# Fitting an antibody Fv to a helix-and-loop surface of TorD

This site on the molecular chaperone TorD, from Thermodesulfobacteriota, poses a mixed chemical problem. Its helices and loops put hydrophobic side chains close to acids, bases and amides, so a binder has to cover the greasy patches without burying polar groups that have no partner. All structures and outcomes here are computed rather than measured, and they may be mistaken.

Target sequence: MHQSSAVVAEQIVADRLSALLAGLAQSMDYPDLDWLTQEHWSWIKDLLDDLGWQAERQELPDTIDDDFLTALQVEYTRLFINAIPHVVAPPYGSVYLDSEGILYGPSAEKAKQFYRQQGFDLVGPNDIPDHLNHELRFVSLLLQDGRICEAEQFLRQCFHPWFGLFQDRVMGETKQPYYRVMVQLIKFFTKEEEEHDS

Starting Fv: VH: EVQLQQSGVELVRAGSSVKMSCKASGYISTSSSINWVKQRPGQGLEWIGYNYSGDSFVAYNEKFKGKTTLTVDKSSSTAYMQLRSLTSEDSAVYFCARAEIGDDGENKDYWGQGTTLTVSS VL: DIQMTQIPSSLSASLGDRVSISCRASQDINGFLNWYQQKPDGTIKLLIYFTEKLKSGVPSRFSGSGSGTDYSLTISNLEQEDIATYFCQQSLGVPFTFGGGTKLEIK

Backbone model:
Amino acid sequence: MHQSSAVVAEQIVADRLSALLAGLAQSMDYPDLDWLTQEHWSWIKDLLDDLGWQAERQELPDTIDDDFLTALQVEYTRLFINAIPHVVAPPYGSVYLDSEGILYGPSAEKAKQFYRQQGFDLVGPNDIPDHLNHELRFVSLLLQDGRICEAEQFLRQCFHPWFGLFQDRVMGETKQPYYRVMVQLIKFFTKEEEEHDS
Amino acid sequence: EVQLQQSGVELVRAGSSVKMSCKASGYISTSSSINWVKQRPGQGLEWIGYNYSGDSFVAYNEKFKGKTTLTVDKSSSTAYMQLRSLTSEDSAVYFCARAEIGDDGENKDYWGQGTTLTVSS
Amino acid sequence: DIQMTQIPSSLSASLGDRVSISCRASQDINGFLNWYQQKPDGTIKLLIYFTEKLKSGVPSRFSGSGSGTDYSLTISNLEQEDIATYFCQQSLGVPFTFGGGTKLEIK
């Protein structure tokens, strides 16, 4: 006969969320003209407008120029990379969940096992499985493939236990509103629903 | 407009390896996937696996695990499939296909022309 | 693995006819079902995704329907260019398996 309208509507929402999470994961990569284009910037601004987040929108410049790109690159390095004396907000689950902030701890192994249970492997042998961008892209992949329940389970088991701690660190330390807005958007689109749909 | 250009015909000896390529000629989104499909002469289509571009994930049909390696070089917009320990059963046309769901929800699926592999004893 | 059974394996019809091709999955695939066309020269293109959604540029004489385990592709008002082999594919779970194909000929 035909698809039930509830099944079709659920997958349309999942496809949109998949695209949003892939874009937000990209927005947390090292700032580079290869991806931080005027088109991507417009996408961010339109998303904030659609949400009604005007205060957040007003904190961001209308266009990207070289000075702003450099400022984001400096801040990215300070927040997520610079190890002297400590990385300010390392984007890895194990840093927040495992003893002494060890990279590749039990949190990373849990994410890797989840990936394998769903039929996926990381391509790069040096990739750390519980890196923010890997986890977000995996949720995006699961939603795109129609594995909505698995995406929710992954978020509950592998993402939610640590993301709030990471977000708190970024919110408390960032000198660039861009990173505050990005972690707020990630939180909003990954939050656990208590009663319904958005 | 995106086009996928696959590497040319391959004639190889049994037991050896081959690496074939699939180059995209247009804009590539980090949310797209590159799929590989096998078709033996006069036969149907068999899904081999895919890379999810921009996130370093790969998935394989279990039948091809150990036989194949799928990689993507994002800087050149080229996907690669390596087949190892070749036998006559590997003689086939191999297709790459790009799948992407756009921001508007439209499916943007494109197929390469196929690479013919012949494995001789 | 999800098995896809496609019927018939070959089909002969006249210009202007309406034909249907059946595809059955070994388990519920929740509408994650695509249809592909392979022309005699070997080229492949997507016709329909998610059961009934027409790919941009595909003529409206192609339509898809179904739910659960049972799906169909319908071609109305057959034209000469429709000579091809048609494949269904489930896209719910890895491996993304294809049906066996239906070779359509115009008599």

H: and L: mark residues of the binder's heavy and light chains, numbered sequentially along each; unprefixed residues belong to the target. The starting Fv has no reliably modelled binding position. Each round makes one replacement in the current lead and is judged against it.

## Round 1: H:Y52F

H:Y52F is predicted to weaken binding to the target. This CDR-H2 replacement keeps the ring but removes its hydroxyl. A lost hydrogen bond is conceivable, but neither version docks convincingly, so there are no contacts to confirm it. The starting design remains the current lead.

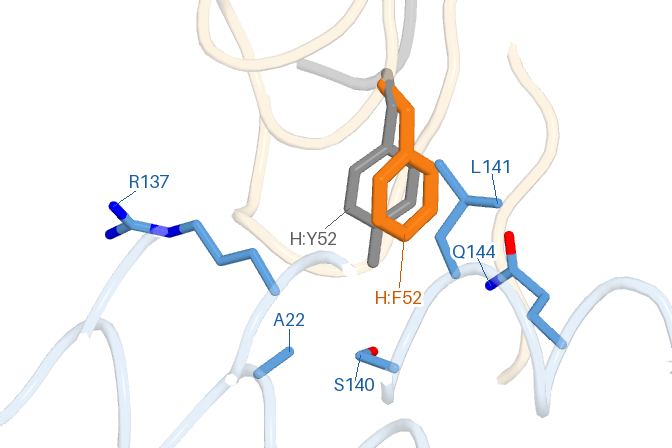
H:Y52F, with the old side chain in gray, the new one in orange, and target residues A22, R137, S140, L141 and Q144 in blue. Here and below, any dashes link polar atoms that lie close in one sampled model; the text counts only contacts that most of the models share.

## Round 2: H:Y50T

H:Y50T merits a look because it impairs modelled binding. Threonine still offers a hydroxyl at this CDR-H2 position, but it has much less reach and no aromatic face. Either loss could matter, and with both complexes uncertain the cause stays open. H:Y50 is kept.

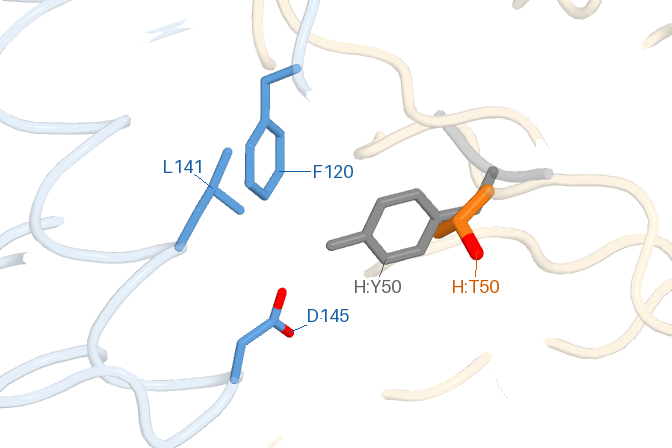
H:Y50T with target residues F120, L141 and D145.

## Round 3: H:G102Y

If H:G102Y is made, binding is expected to be better. The glycine version has no dependable placement, while the tyrosine in CDR-H3 just grazes target A19. So light a touch hardly explains the gain; replacing glycine may also restrict the loop's flexibility. This variant becomes the current lead.

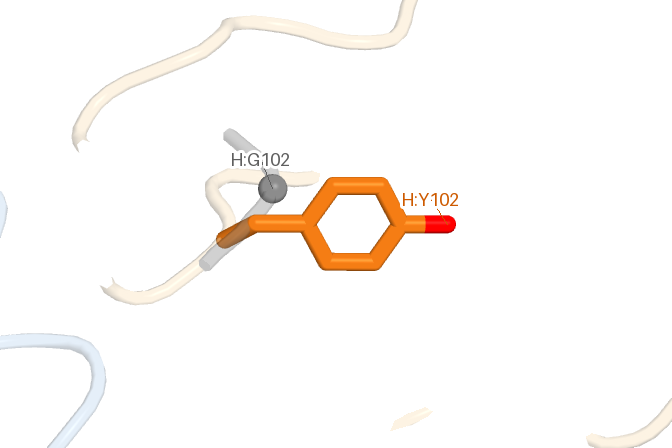
H:G102Y, with no target residue near enough to be drawn.

## Round 4: H:N107R

Introduced into this binder, H:N107R is a large improvement in predicted binding. The CDR-H3 asparagine has no consistent partner on the target. Arginine forms a salt bridge with target D15 and a hydrogen bond to the backbone of Q144.

Its length and positively charged guanidinium plausibly let it tie together two segments far apart in the target's sequence. The light chain gains contacts too, with L:F32 against V7 and both L:F50 and L:K53 against I12, which suggests that the whole Fv sits better. H:R107 joins the current lead.

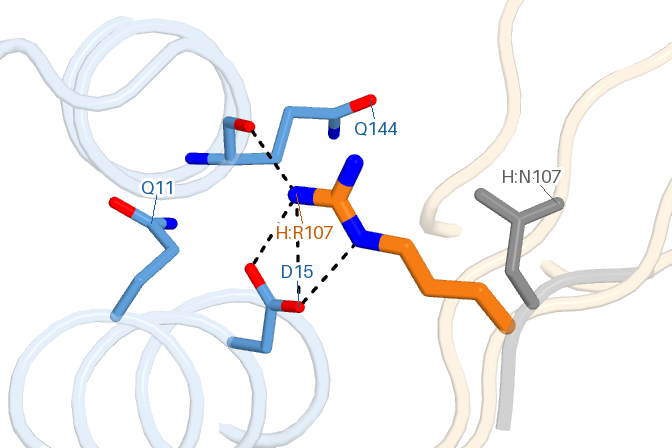
H:N107R with target residues Q11, D15 and Q144.

## Round 5: H:D104Y

H:D104Y sharply weakens computed binding. The CDR-H3 aspartate only brushes target R16, yet with tyrosine there the Fv no longer has a reliable placement. Losing a negative charge near an arginine may hurt, or the ring may be too bulky, and this replacement cannot separate the two. H:D104 stays.

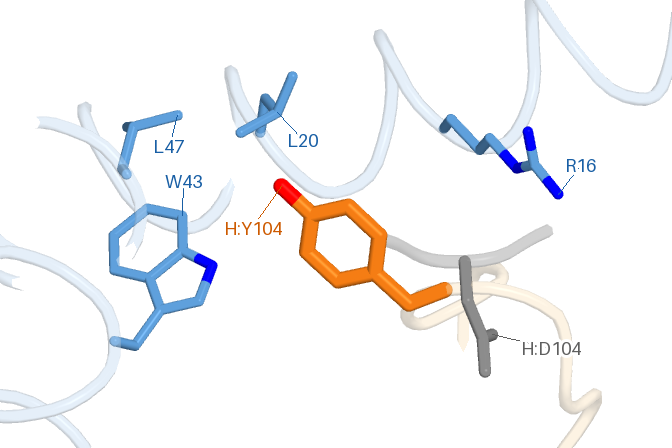
H:D104Y with target residues R16, L20, W43 and L47.

## Round 6: H:F57N

H:F57N is instructive because it severely impairs predicted binding. In the current lead, this CDR-H2 phenylalanine nestles among target Y115, L122, H134, F138 and L141, a largely aromatic and aliphatic pocket. With asparagine, the model cannot settle on a complex. A small polar amide probably fills the space poorly and pays to shed its water. The replacement is dropped.

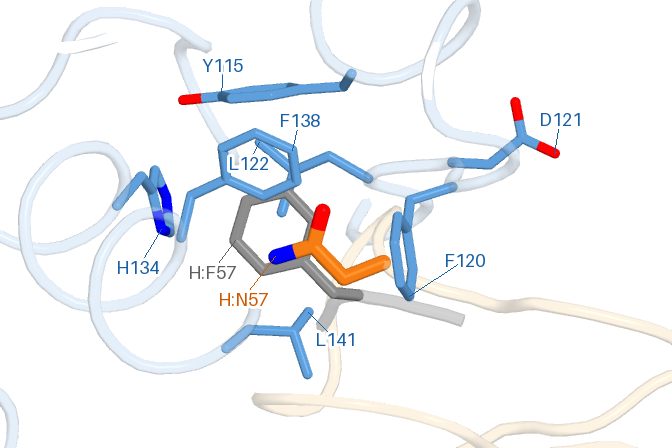
H:F57N laid onto the earlier design's pose, with target residues Y115, F120, D121, L122, H134, F138 and L141.

## Round 7: H:D104E

With H:D104E, binding is expected to be poorer. Glutamate keeps the charge and adds a methylene. The glancing contact with target R16 becomes a hydrogen bond involving backbone, and H:F57 picks up F120, so the contacts do not explain the decline.

Since tyrosine also fares worse, the position may favor a short side chain, and charge alone is evidently not enough. The current lead keeps aspartate.

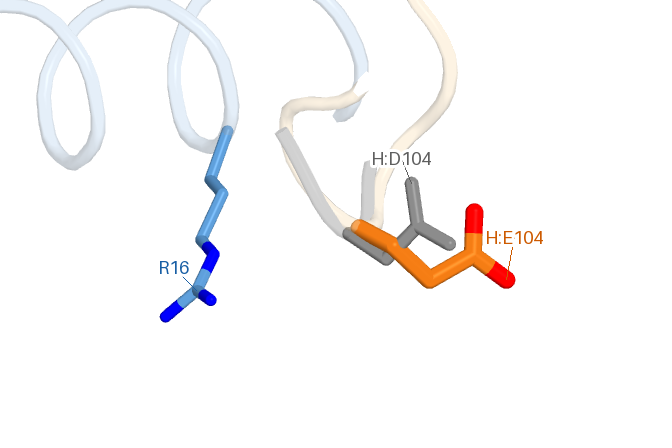
H:D104E with target residue R16.

## Round 8: H:F57V

H:F57V is a major setback for modelled binding. The ring's contacts with target Y115, L122, H134, F138 and L141 give way to an uncertain complex. Valine is hydrophobic, so polarity cannot be the whole story at this position. Like asparagine, it is probably too short to fill the pocket. H:F57 is retained.

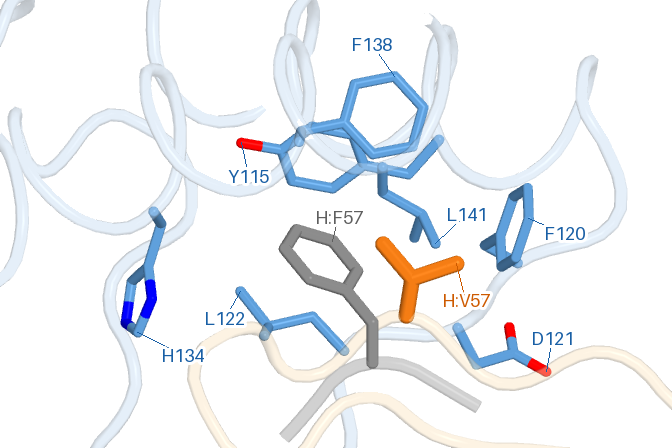
H:F57V laid onto the earlier design's pose, with target residues Y115, F120, D121, L122, H134, F138 and L141.

## Round 9: L:N30Q

L:N30Q leaves predicted binding about unchanged. The CDR-L1 asparagine rests against target V7, whereas the longer glutamine skims S4, V7 and V8. Elsewhere, H:S53 comes against R137. Trading a firmer contact for lighter ones appears to be an even exchange, and the current lead keeps L:N30.

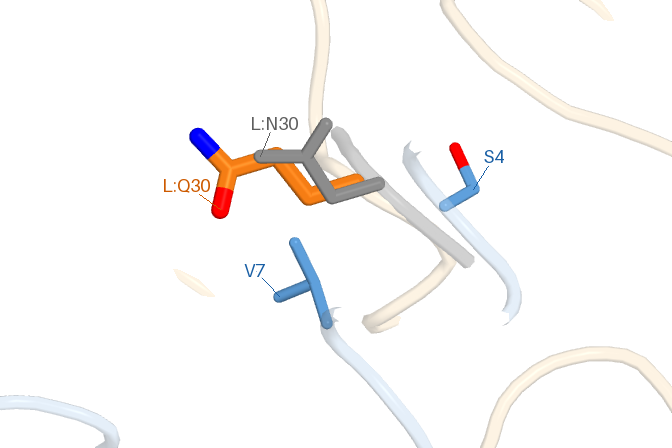
L:N30Q with target residues S4 and V7.

## Round 10: H:T30P

H:T30P deserves attention because it improves computed binding. The CDR-H1 threonine lies against target A22 and Q26 and hydrogen-bonds to the A22 backbone. Proline gives up that bond but keeps both neighbors and adds G23. Meanwhile, H:Y27 meets E39 and H:S31 gains a backbone hydrogen bond with Q144, although L:F32 loses V7.

Small residues such as alanine and glycine leave a shallow helix surface that may suit proline's compact ring, and proline could also hold the loop in a useful shape. H:P30 is carried forward.

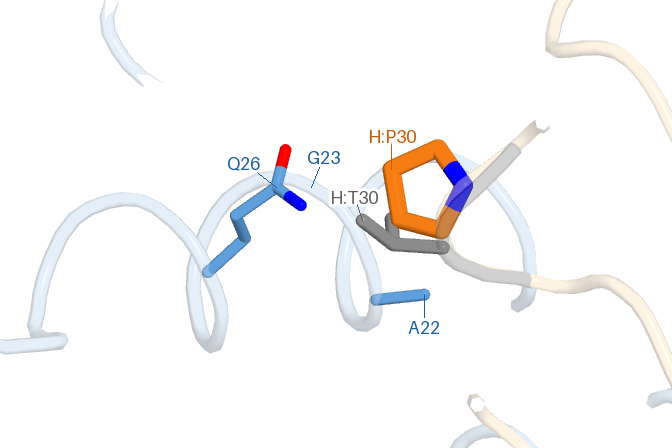
H:T30P with target residues A22, G23 and Q26.

## Round 11: H:F57A

If H:F57A is made, binding is expected to be far poorer. In the current lead, the ring touches target Y115, L122, H134, R137, F138 and L141. Alanine makes no lasting contact, and the Fv shifts on the target.

Also gone are the hydrogen bonds of H:S31 with Q144 and H:S53 with R137, along with the packing of H:Y52 against S140. Such widespread losses suggest that the ring anchors the surrounding interface. Phenylalanine stays.

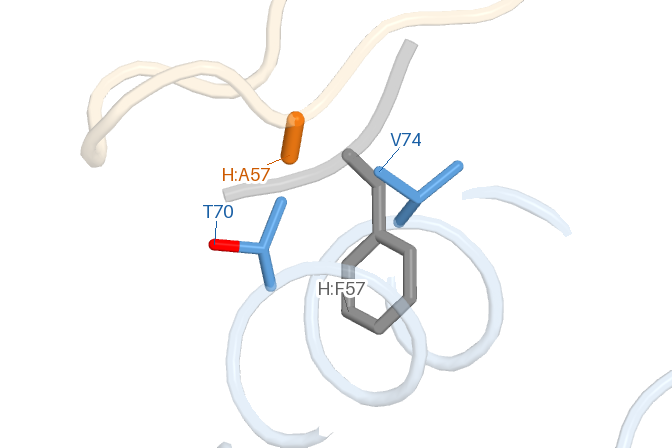
H:F57A, with the old binder laid onto the new pose and target residues T70 and V74 drawn.

## Round 12: L:F50M

L:F50M is a roughly neutral change for predicted binding. The CDR-L2 phenylalanine contacts target V8 and Q11. Methionine keeps both and adds V7, while L:E52 also reaches V8. This helix face seems to accept a flexible hydrophobic chain about as readily as a ring. With no clear gain, L:F50 remains in the current lead.

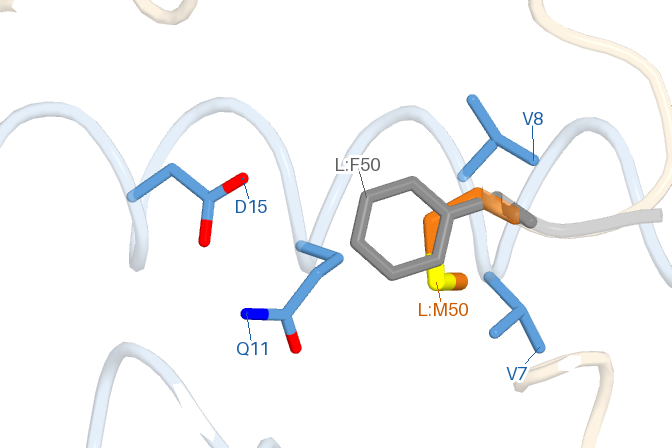
L:F50M with target residues V7, V8, Q11 and D15.

## Round 13: H:F57K

H:F57K greatly weakens predicted binding. The phenylalanine's packing in the target pocket around Y115, L122 and F138 is lost, and no trustworthy complex emerges. Lysine has length, but it lacks a broad face and would bring a positive charge into greasy surroundings near R137. As with asparagine, valine and alanine, the likely problem is a poor match for the ring's nonpolar bulk. The replacement is discarded.

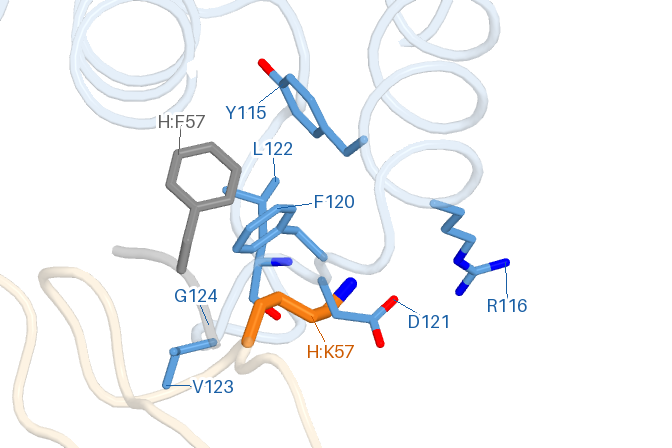
H:F57K laid onto the earlier design's pose, with target residues Y115, R116, F120, D121, L122, V123 and G124.

## Round 14: L:F32M

L:F32M is worth examining because it improves modelled binding. Both side chains at this CDR-L1 position lie against target Q11 and G146, so the local partners do not explain the difference.

Elsewhere, H:F57 adds F120, L:L92 gains a backbone hydrogen bond with R147, and H:K74 is no longer close to the like-charged R137, though H:Y27 loses E39. The more pliable methionine may let the Fv settle more comfortably. This variant becomes the current lead.

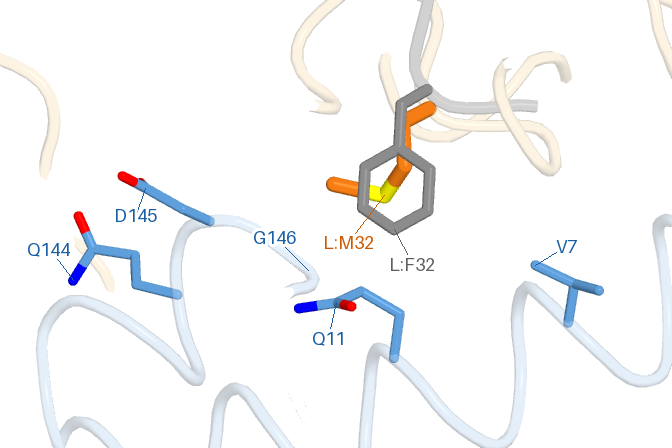
L:F32M with target residues V7, Q11, Q144, D145 and G146.

## The resulting design

The best design overall combines H:T30P, H:G102Y, H:N107R and L:F32M. Its predicted binding is far better than that of the starting Fv, and its interface is modelled with confidence.

Final Fv: VH: EVQLQQSGVELVRAGSSVKMSCKASGYISPSSSINWVKQRPGQGLEWIGYNYSGDSFVAYNEKFKGKTTLTVDKSSSTAYMQLRSLTSEDSAVYFCARAEIYDDGERKDYWGQGTTLTVSS VL: DIQMTQIPSSLSASLGDRVSISCRASQDINGMLNWYQQKPDGTIKLLIYFTEKLKSGVPSRFSGSGSGTDYSLTISNLEQEDIATYFCQQSLGVPFTFGGGTKLEIK

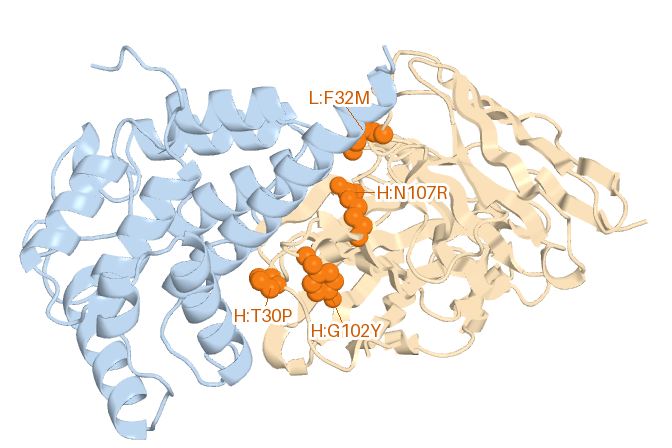
The whole final complex, with the target in pale blue, the binder in pale orange and the side chains that differ from the start as orange spheres.

## What this target wants from a binder

The predictions favor a large hydrophobic ring at H:57, seated among target Y115, F120, L122, H134, R137, F138 and L141. Other aromatics are untested. They also favor a long, positively charged side chain at H:107, where arginine links D15 with the Q144 backbone.

Around these anchors, the final model offers reasons to keep both CDR-H2 tyrosines. H:Y50 lies against F120 and hydrogen-bonds to D145, while H:Y52 covers L141 and hydrogen-bonds to S140 and Q144. H:S56 and H:V58 pair backbone to backbone with V123 and D121, and in CDR-H3, H:D103 hydrogen-bonds to W43. Those backbone pairs and the W43 bond are not tested by any replacement.

The predictions also prefer compact proline at H:30, flexible methionine at L:32 and tyrosine over glycine at H:102, though that tyrosine has no clear contact in the final complex. L:30 tolerates either amide, and L:50 accepts phenylalanine or methionine.

What they argue against is a small, polar or charged residue at H:57, stripping the hydroxyl from H:Y52 or the ring from H:Y50, and enlarging H:D104, even with its charge preserved.